# Editing a minibinder against a C-deglycosylation enzyme

The target is the beta subunit of a bacterial C-deglycosylation enzyme.

Target sequence: MTLEASVLRPEAVHATPEGYQIDVHLPWYRSLPLSCLEDINFRLGTDVVDRADLRVRRDGRELTLDELADLVDEQWFVQDALEVLVVKPDSLPAGQALDVELTLATRIPYIIIGPETALVQRTRVERKVVVQ

Starting binder sequence: SYDDLMTRLIKVLLNNGFEIEAIAIIMYAVEHLLKEHGYVGRSAFLEMLRENSDLSEEQIKRAYEVVAEFLDSQ

In silico complex, binder last:
């Protein structure tokens, strides 16, 4: 099983009162700063999730994707999931199948591949999961 | 430094045509084996990649050759 295959695990999607929590694992062999999350997008069933409907839950905070850019000293560890909150009023309850497409762009800041350009790892996963 | 060594190995693997997702698994194996044994043995490396990747036997063996040649040159 590749690291990409573990990015969105079968149990990653949990029902919440506001929609879902989606647990996303890093597709790299070492931790990266949260500021290195360049982009993350979801399609849930046929619905593309609006960026405004995403938050990252961290240590009692709910952070926008733009707010992560400042978190240069907080780590997304390989062994841990990034907890992504999705606002979706028509969410499916626990026990239902959901088709999820996830795209992820993570910057590897110490791998320089061109003038002032760090490697960005782009990952796409599409799978059907059971809402927990 | 160790971090510089690992960064240079990633670049060598990129230059040898490995996809980034394969490189992530290769680097996991290299780091694990270096920490555990101080060297990257062929059998242990091949076994780890067989268990943790969808790479073909040819790709796994090629990955070891690139890793071993790089490390021997250091």
């Amino acid at each position: 099983m590749t690291l990409e295959a573990s990015v969105l695990r079968p149990e990653a999607v949990h029902a919440t009162p506001e929609g879902y929590q989606i647990d996303v694992h890093l597709p790299w062999y070492r931790s990266l700063p949260l500021s290195c999350l360049e982009d993350i997008n979801f399609r849930l069933g046929t619905d593309v999730v609006d960026r405004a409907d995403l938050r990252v839950r961290r240590d009692g905070r709910e952070l926008t994707l733009d707010e992560l850019a400042d978190l240069v000293d907080e780590q997304w560890f390989v062994q841990d999931a990034l907890e992504v909150l999705v606002v979706k009023p028509d969410s499916l309850p626990a026990g239902q199948a959901l088709d999820v497409e996830l795209t992820l762009a993570t910057r590897i800041p110490y791998i320089i591949i061109g003038p002032e350009t760090a490697l960005v790892q782009r990952t796409r996963v599409e799978r059907k999961v059971v809402v927990q | 430094s160790y971090d510089d060594l690992m960064t240079r190995l990633i670049k060598v693997l990129l230059n040898n045509g490995f996809e980034i997702e394969a490189i992530a698994i290769i680097m996991y194996a290299v780091e694990h084996l270096l920490k555990e044994h101080g060297y990257v043995g062929r059998s242990a490396f091949l076994e780890m990649l067989r268990e943790n990747s969808d790479l073909s036997e040819e790709q796994i063996k090629r990955a070891y050759e690139v890793v071993a040649e790089f490390l021997d040159s250091q």

All structures and outcomes here are computed predictions, plausible but untested by experiment.

Round 1. What does T7I do in the binder's first helix, where Thr7 rests against the target's Ile111? Result: the variant scores about level with the starting design, which remains the current lead. Isoleucine keeps that contact and also reaches the target's Tyr110, but the extra nonpolar surface seems to add little.

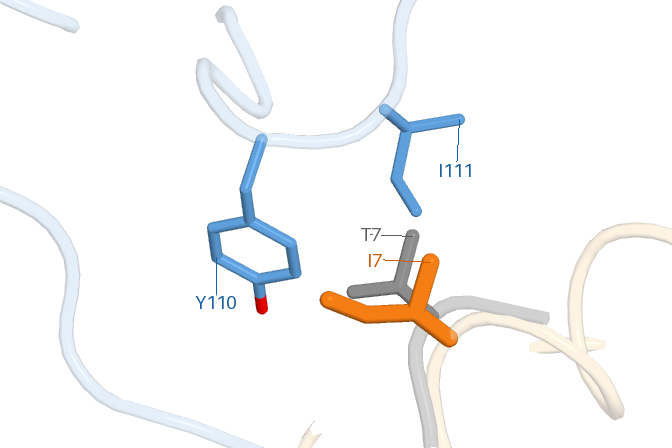
T7I beside target Tyr110 and Ile111, with the old side chain in gray, the new one in orange and the target's residues in blue. Each close-up shows one of several predicted models, with close polar atoms joined by dashes; a bond that most other predictions lack is treated as absent in the text.

Round 2. How does the binder fare with M6V and I20T? Met6 only grazes the target's Tyr29 and Arg30, while Ile20, in the binder's second helix, sits against target Trp28, Leu119 and Gln121. Result: the pair scores far below the current lead, with no reliable binding pose. A smaller, polar threonine may suit this largely greasy patch poorly, though either edit could be responsible.

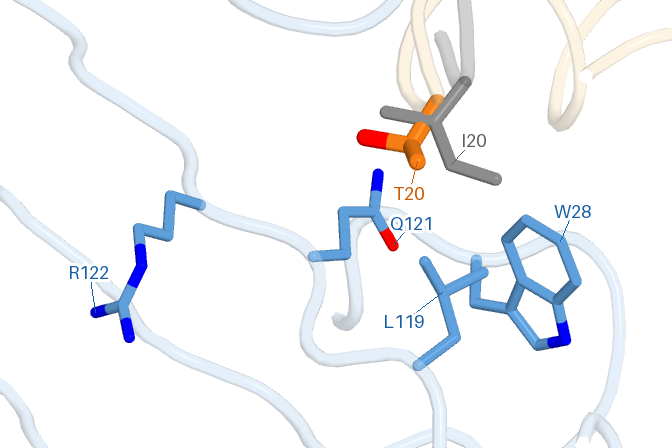
I20T with the target's Trp28, Leu119, Gln121 and Arg122.

Round 3. What about K11A together with A24I? In the first helix, Lys11 brushes the target's Ile112, and in the second, Ala24 lies against the target's Trp28. Result: this design scores below the current lead and cannot be placed on the target with confidence. Isoleucine branches close to the backbone and might fit awkwardly beside Trp28, but its effect cannot be separated from that of K11A.

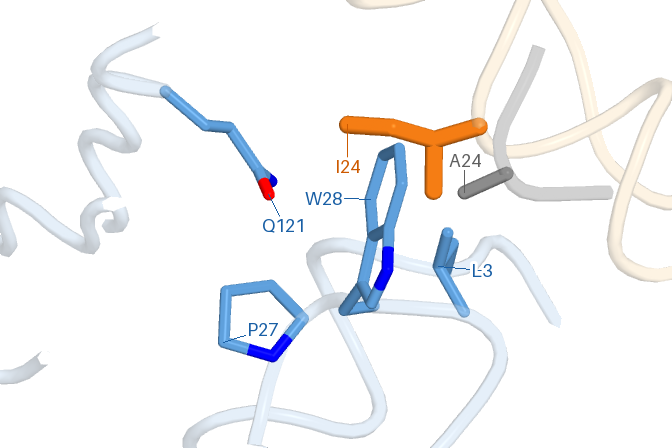
A24I with the target's Leu3, Pro27, Trp28 and Gln121.

Round 4. What happens with K11P and E51L? Lys11 has only its faint contact with target Ile112, and Glu51, in the binder's third helix, hardly reaches target Met1. Result: the variant scores far below the current lead, and its pose is uncertain. Proline lacks the backbone NH needed for helical hydrogen bonding, so a disrupted first helix is a plausible cause, although E51L may contribute.

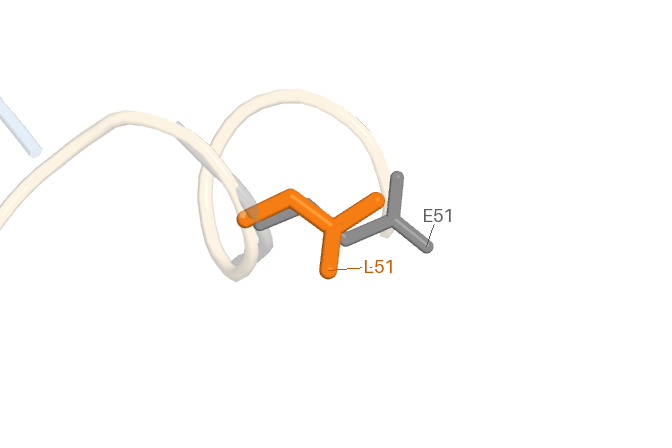
E51L, with the variant laid onto the earlier design's pose and no target residue near enough to draw.

Round 5. How do I10Y and N52V play out? The binder's Ile10 nestles among target Trp28, Tyr29 and Ile111, while its Asn52, in the third helix, skims target Met1 and Thr2. Result: together they score far below the current lead. No dependable pose emerges. Tyrosine may be too bulky for the space that isoleucine fills, but neither edit is tested alone.

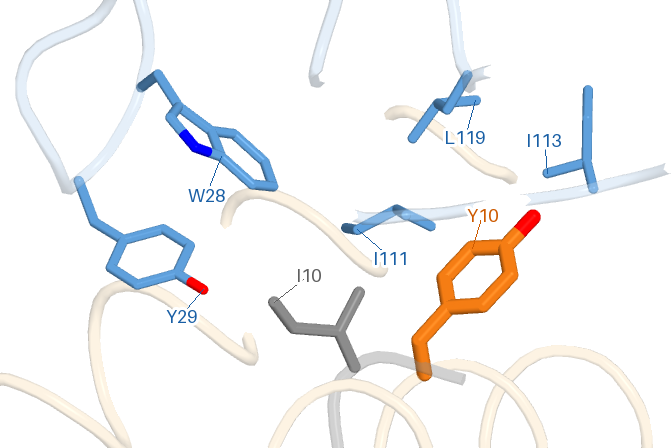
I10Y with the target's Trp28, Tyr29, Ile111, Ile113 and Leu119.

Round 6. What if A24G and E31D shorten two side chains in the second helix? Ala24 touches the target's Trp28, and Glu31 lies along target Tyr29 while forming a salt bridge with target Arg30. Result: the combination scores below the current lead, without a trustworthy pose. Glycine removes a methyl group and tends to loosen helices, which could explain the drop, though the shorter acid cannot be ruled out.

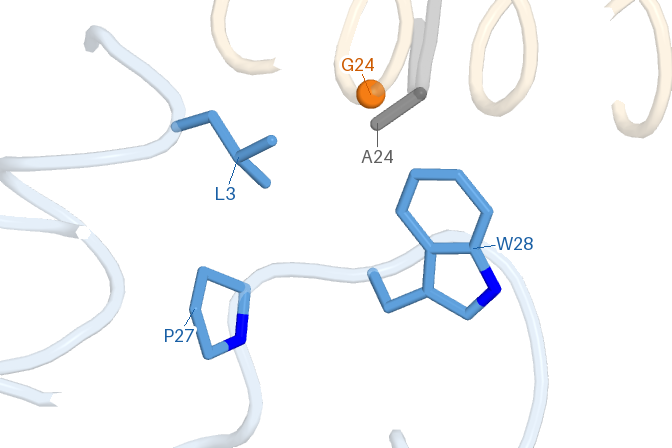
A24G with the target's Leu3, Pro27 and Trp28.

Round 7. Where do M27V and N52Y leave the design? Met27, in the second helix, leans on the target's Tyr29, and the binder's Asn52 sits at the fringe by target Met1 and Thr2. Result: it scores below the current lead. The binding geometry is unresolved, so no contacts are available to show which edit matters.

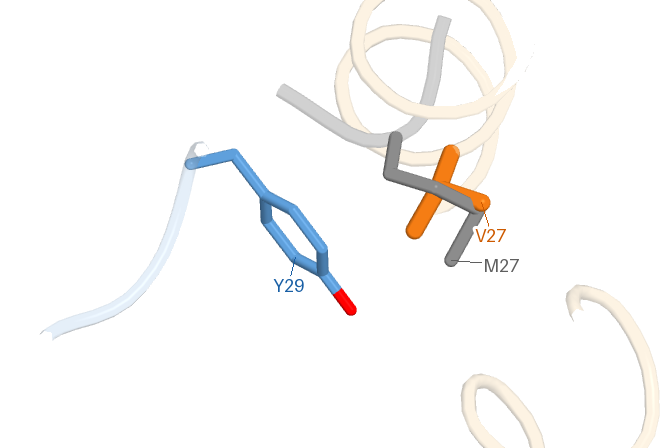
M27V with the target's Tyr29.

Round 8. What does A24N do on its own, replacing the methyl group that meets target Trp28 with an amide? Result: it scores below the current lead, which is still the starting design. There is no reliable pose to inspect, but a polar amide probably pays a price for giving up water beside an aromatic ring.

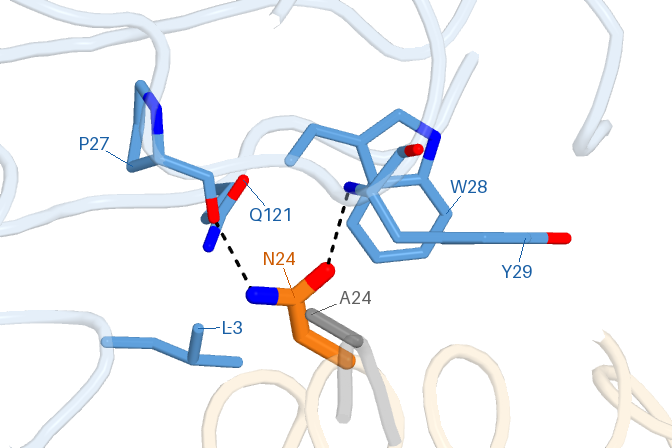
A24N with the target's Leu3, Pro27, Trp28, Tyr29 and Gln121.

Round 9. How does K11Y fare, putting an aromatic ring where lysine only just reaches target Ile112? Result: it scores far above the current lead and takes its place. Tyr11 lies against the target's Ile111 and hydrogen bonds to the backbone of Ile112. A stiff ring with a polar tip probably suits this loop better than a flexible, charged chain. The gain comes even though the binder's Glu31 loses its salt bridge to target Arg30 in this model.

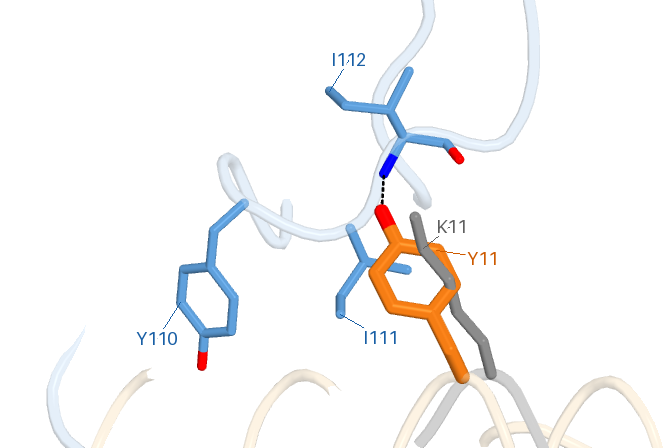
K11Y with the target's Tyr110, Ile111 and Ile112.

Round 10. What follows from E21N in the second helix, where Glu21 touches the target's Glu4, another negative side chain? Result: the variant scores far above the current lead, so Asn21 is carried forward with Tyr11. The asparagine contacts target Leu3 and hydrogen bonds to Gln121 and the backbone of Arg122 in a target strand. Elsewhere, binder Leu14 now meets target Leu119, and binder Ile20 reaches target Ile108. Trading charge repulsion for hydrogen bonds likely lets the surfaces settle together.

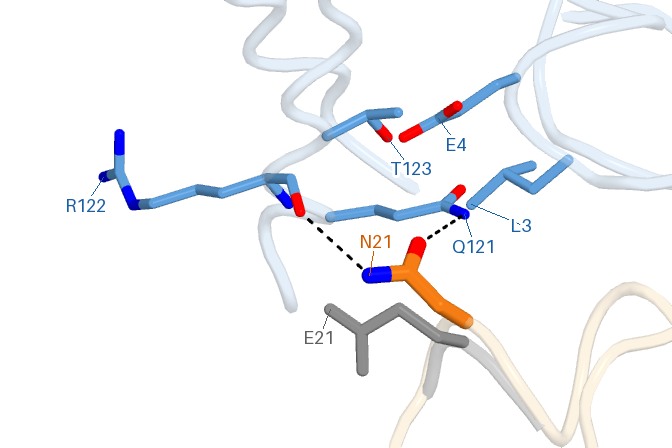
E21N with the target's Leu3, Glu4, Gln121, Arg122 and Thr123.

Round 11. What does M27V do by itself, at the methionine that rests on target Tyr29? Result: it scores below the current lead. Valine still touches Tyr29, and the binder's Met6 joins it there, but Asn21 loses contact with target Leu3. A short, branched side chain may cover the ring less well than flexible methionine, and valine is also less at home in a helix.

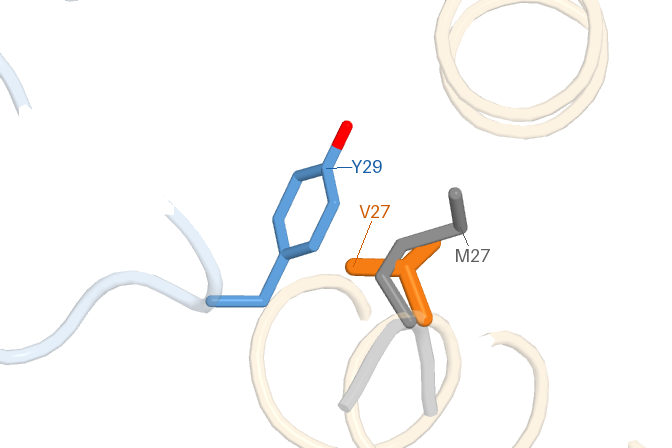
M27V beside Tyr29 of the target.

Round 12. How does the interface respond to I20N, given that Ile20 now contacts target Trp28, Ile108, Leu119 and Gln121? Result: this variant scores far below the current lead. Asn20 stays against Leu119 and Gln121 and hydrogen bonds to the backbone of target Val120, but lets go of Trp28 and Ile108. Binder Leu14 also parts from target Leu119, and binder Asn21 from target Leu3. The new hydrogen bond apparently cannot repay the lost hydrophobic packing, which fits the threonine variant in round 2.

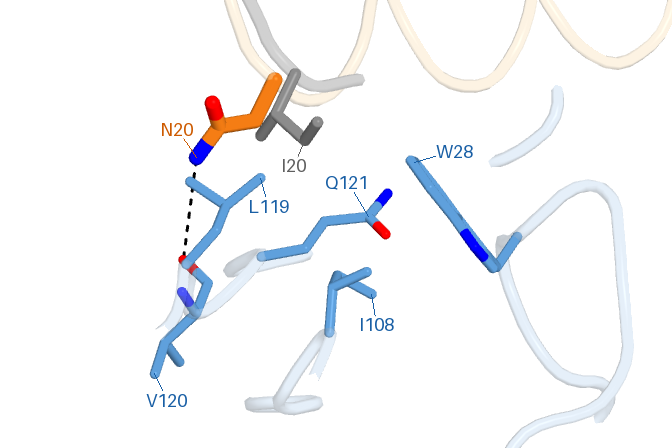
I20N with the target's Trp28, Ile108, Leu119, Val120 and Gln121.

Round 13. What comes of N52H, where asparagine makes only glancing contact with target Met1 and Thr2? Result: the design scores about the same as the current lead, and the edit is not kept. His52 hydrogen bonds to the backbone of Met1, and its own backbone bonds to that of target Leu3, while binder Asn21 slips off Leu3. Hydrogen bonds at a chain end may be worth little because water competes for them.

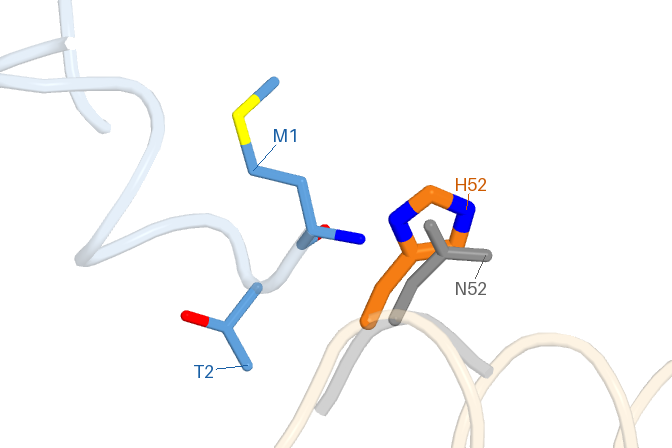
N52H with the target's Met1 and Thr2.

Round 14. What is the effect of E31S? In the current lead, Glu31 touches target Tyr29 and once again forms a salt bridge with target Arg30. Result: serine scores roughly on a par with glutamate, and the current lead stands. Ser31 keeps the Tyr29 contact without the salt bridge, and binder Thr7 picks up target Tyr110. That charge pair appears to be dispensable.

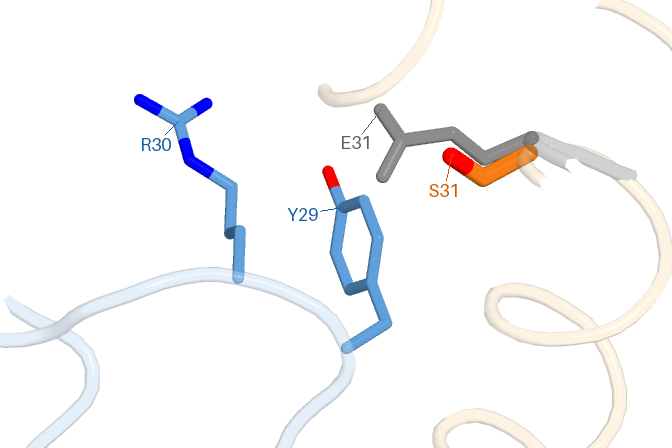
E31S with the target's Tyr29 and Arg30.

Round 15. What happens when A24F is paired with E31D? Ala24 meets the target's Trp28, and Glu31 engages the target's Tyr29 and Arg30. Result: the pair scores above the current lead, and both edits are carried forward. Phe24 spreads across target Leu3, Pro27, Trp28 and Tyr29, while Asp31 keeps Tyr29 but gives up the salt bridge. The binder's Asp3, Met6 and Thr7 gain packing against target Arg30, Tyr29 and Tyr110 respectively, and its Asn21 loses Leu3. The ring's broad nonpolar contact is a plausible reason, but this comparison credits only the pair.

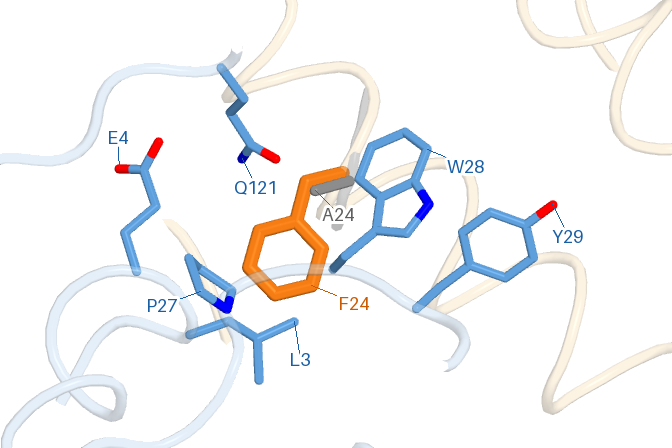
A24F with the target's Leu3, Glu4, Pro27, Trp28, Tyr29 and Gln121.

Round 16. What does F24G do, removing the ring that spans target Leu3, Pro27, Trp28 and Tyr29? Result: it scores below the current lead, so Phe24 stays. Glycine scarcely reaches Leu3, Trp28 and Tyr29. Binder Ile23 now touches Trp28, and binder Glu51 forms a backbone hydrogen bond with target Met1, but these do not make up the difference. With Asp31 unchanged, the drop suggests that the ring matters, although glycine's flexibility may also play a part.

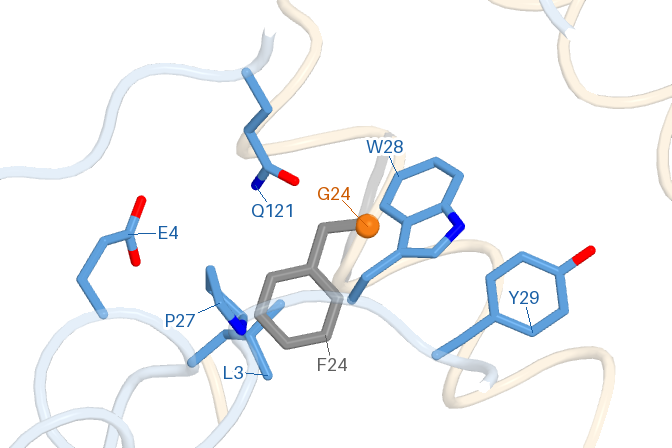
F24G with the target's Leu3, Glu4, Pro27, Trp28, Tyr29 and Gln121.

The best design overall is the one from round 15, which carries K11Y, E21N, A24F and E31D. It scores far above the start, and its interface is predicted with confidence.

Final binder sequence: SYDDLMTRLIYVLLNNGFEINAIFIIMYAVDHLLKEHGYVGRSAFLEMLRENSDLSEEQIKRAYEVVAEFLDSQ

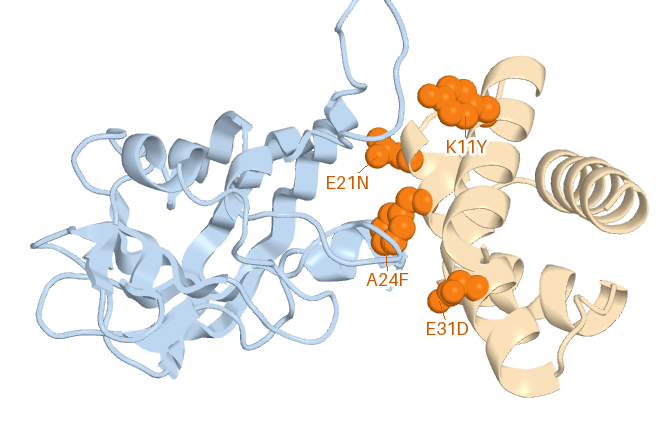
The whole final complex, with the target in pale blue, the binder in pale orange and the side chains that differ from the start as orange spheres.

The predictions favor a binder whose first two helices cover the target's Trp28, Tyr29 and neighboring nonpolar loop residues with hydrophobic side chains. That means isoleucine at binder positions 10 and 20, phenylalanine at 24 and methionine at 27. Around this core, they favor tyrosine at 11, to lie on target Ile111 and bond to the nearby backbone, and neutral asparagine at 21, to bond to the target strand at Gln121 and Arg122. Binder positions 7, 31 and 52 look more forgiving, since some edits there add a contact or remove a salt bridge with little effect.

The predictions argue against a negative charge at binder position 21 beside target Glu4, polar side chains at 20 or 24, glycine at 24 and valine at 27. Proline at 11, tyrosine at 10 and isoleucine at 24 are also suspect, though each appears only alongside another edit. Hydrogen bonds are expected to help binding most when they come with good packing and leave the hydrophobic core of the interface intact.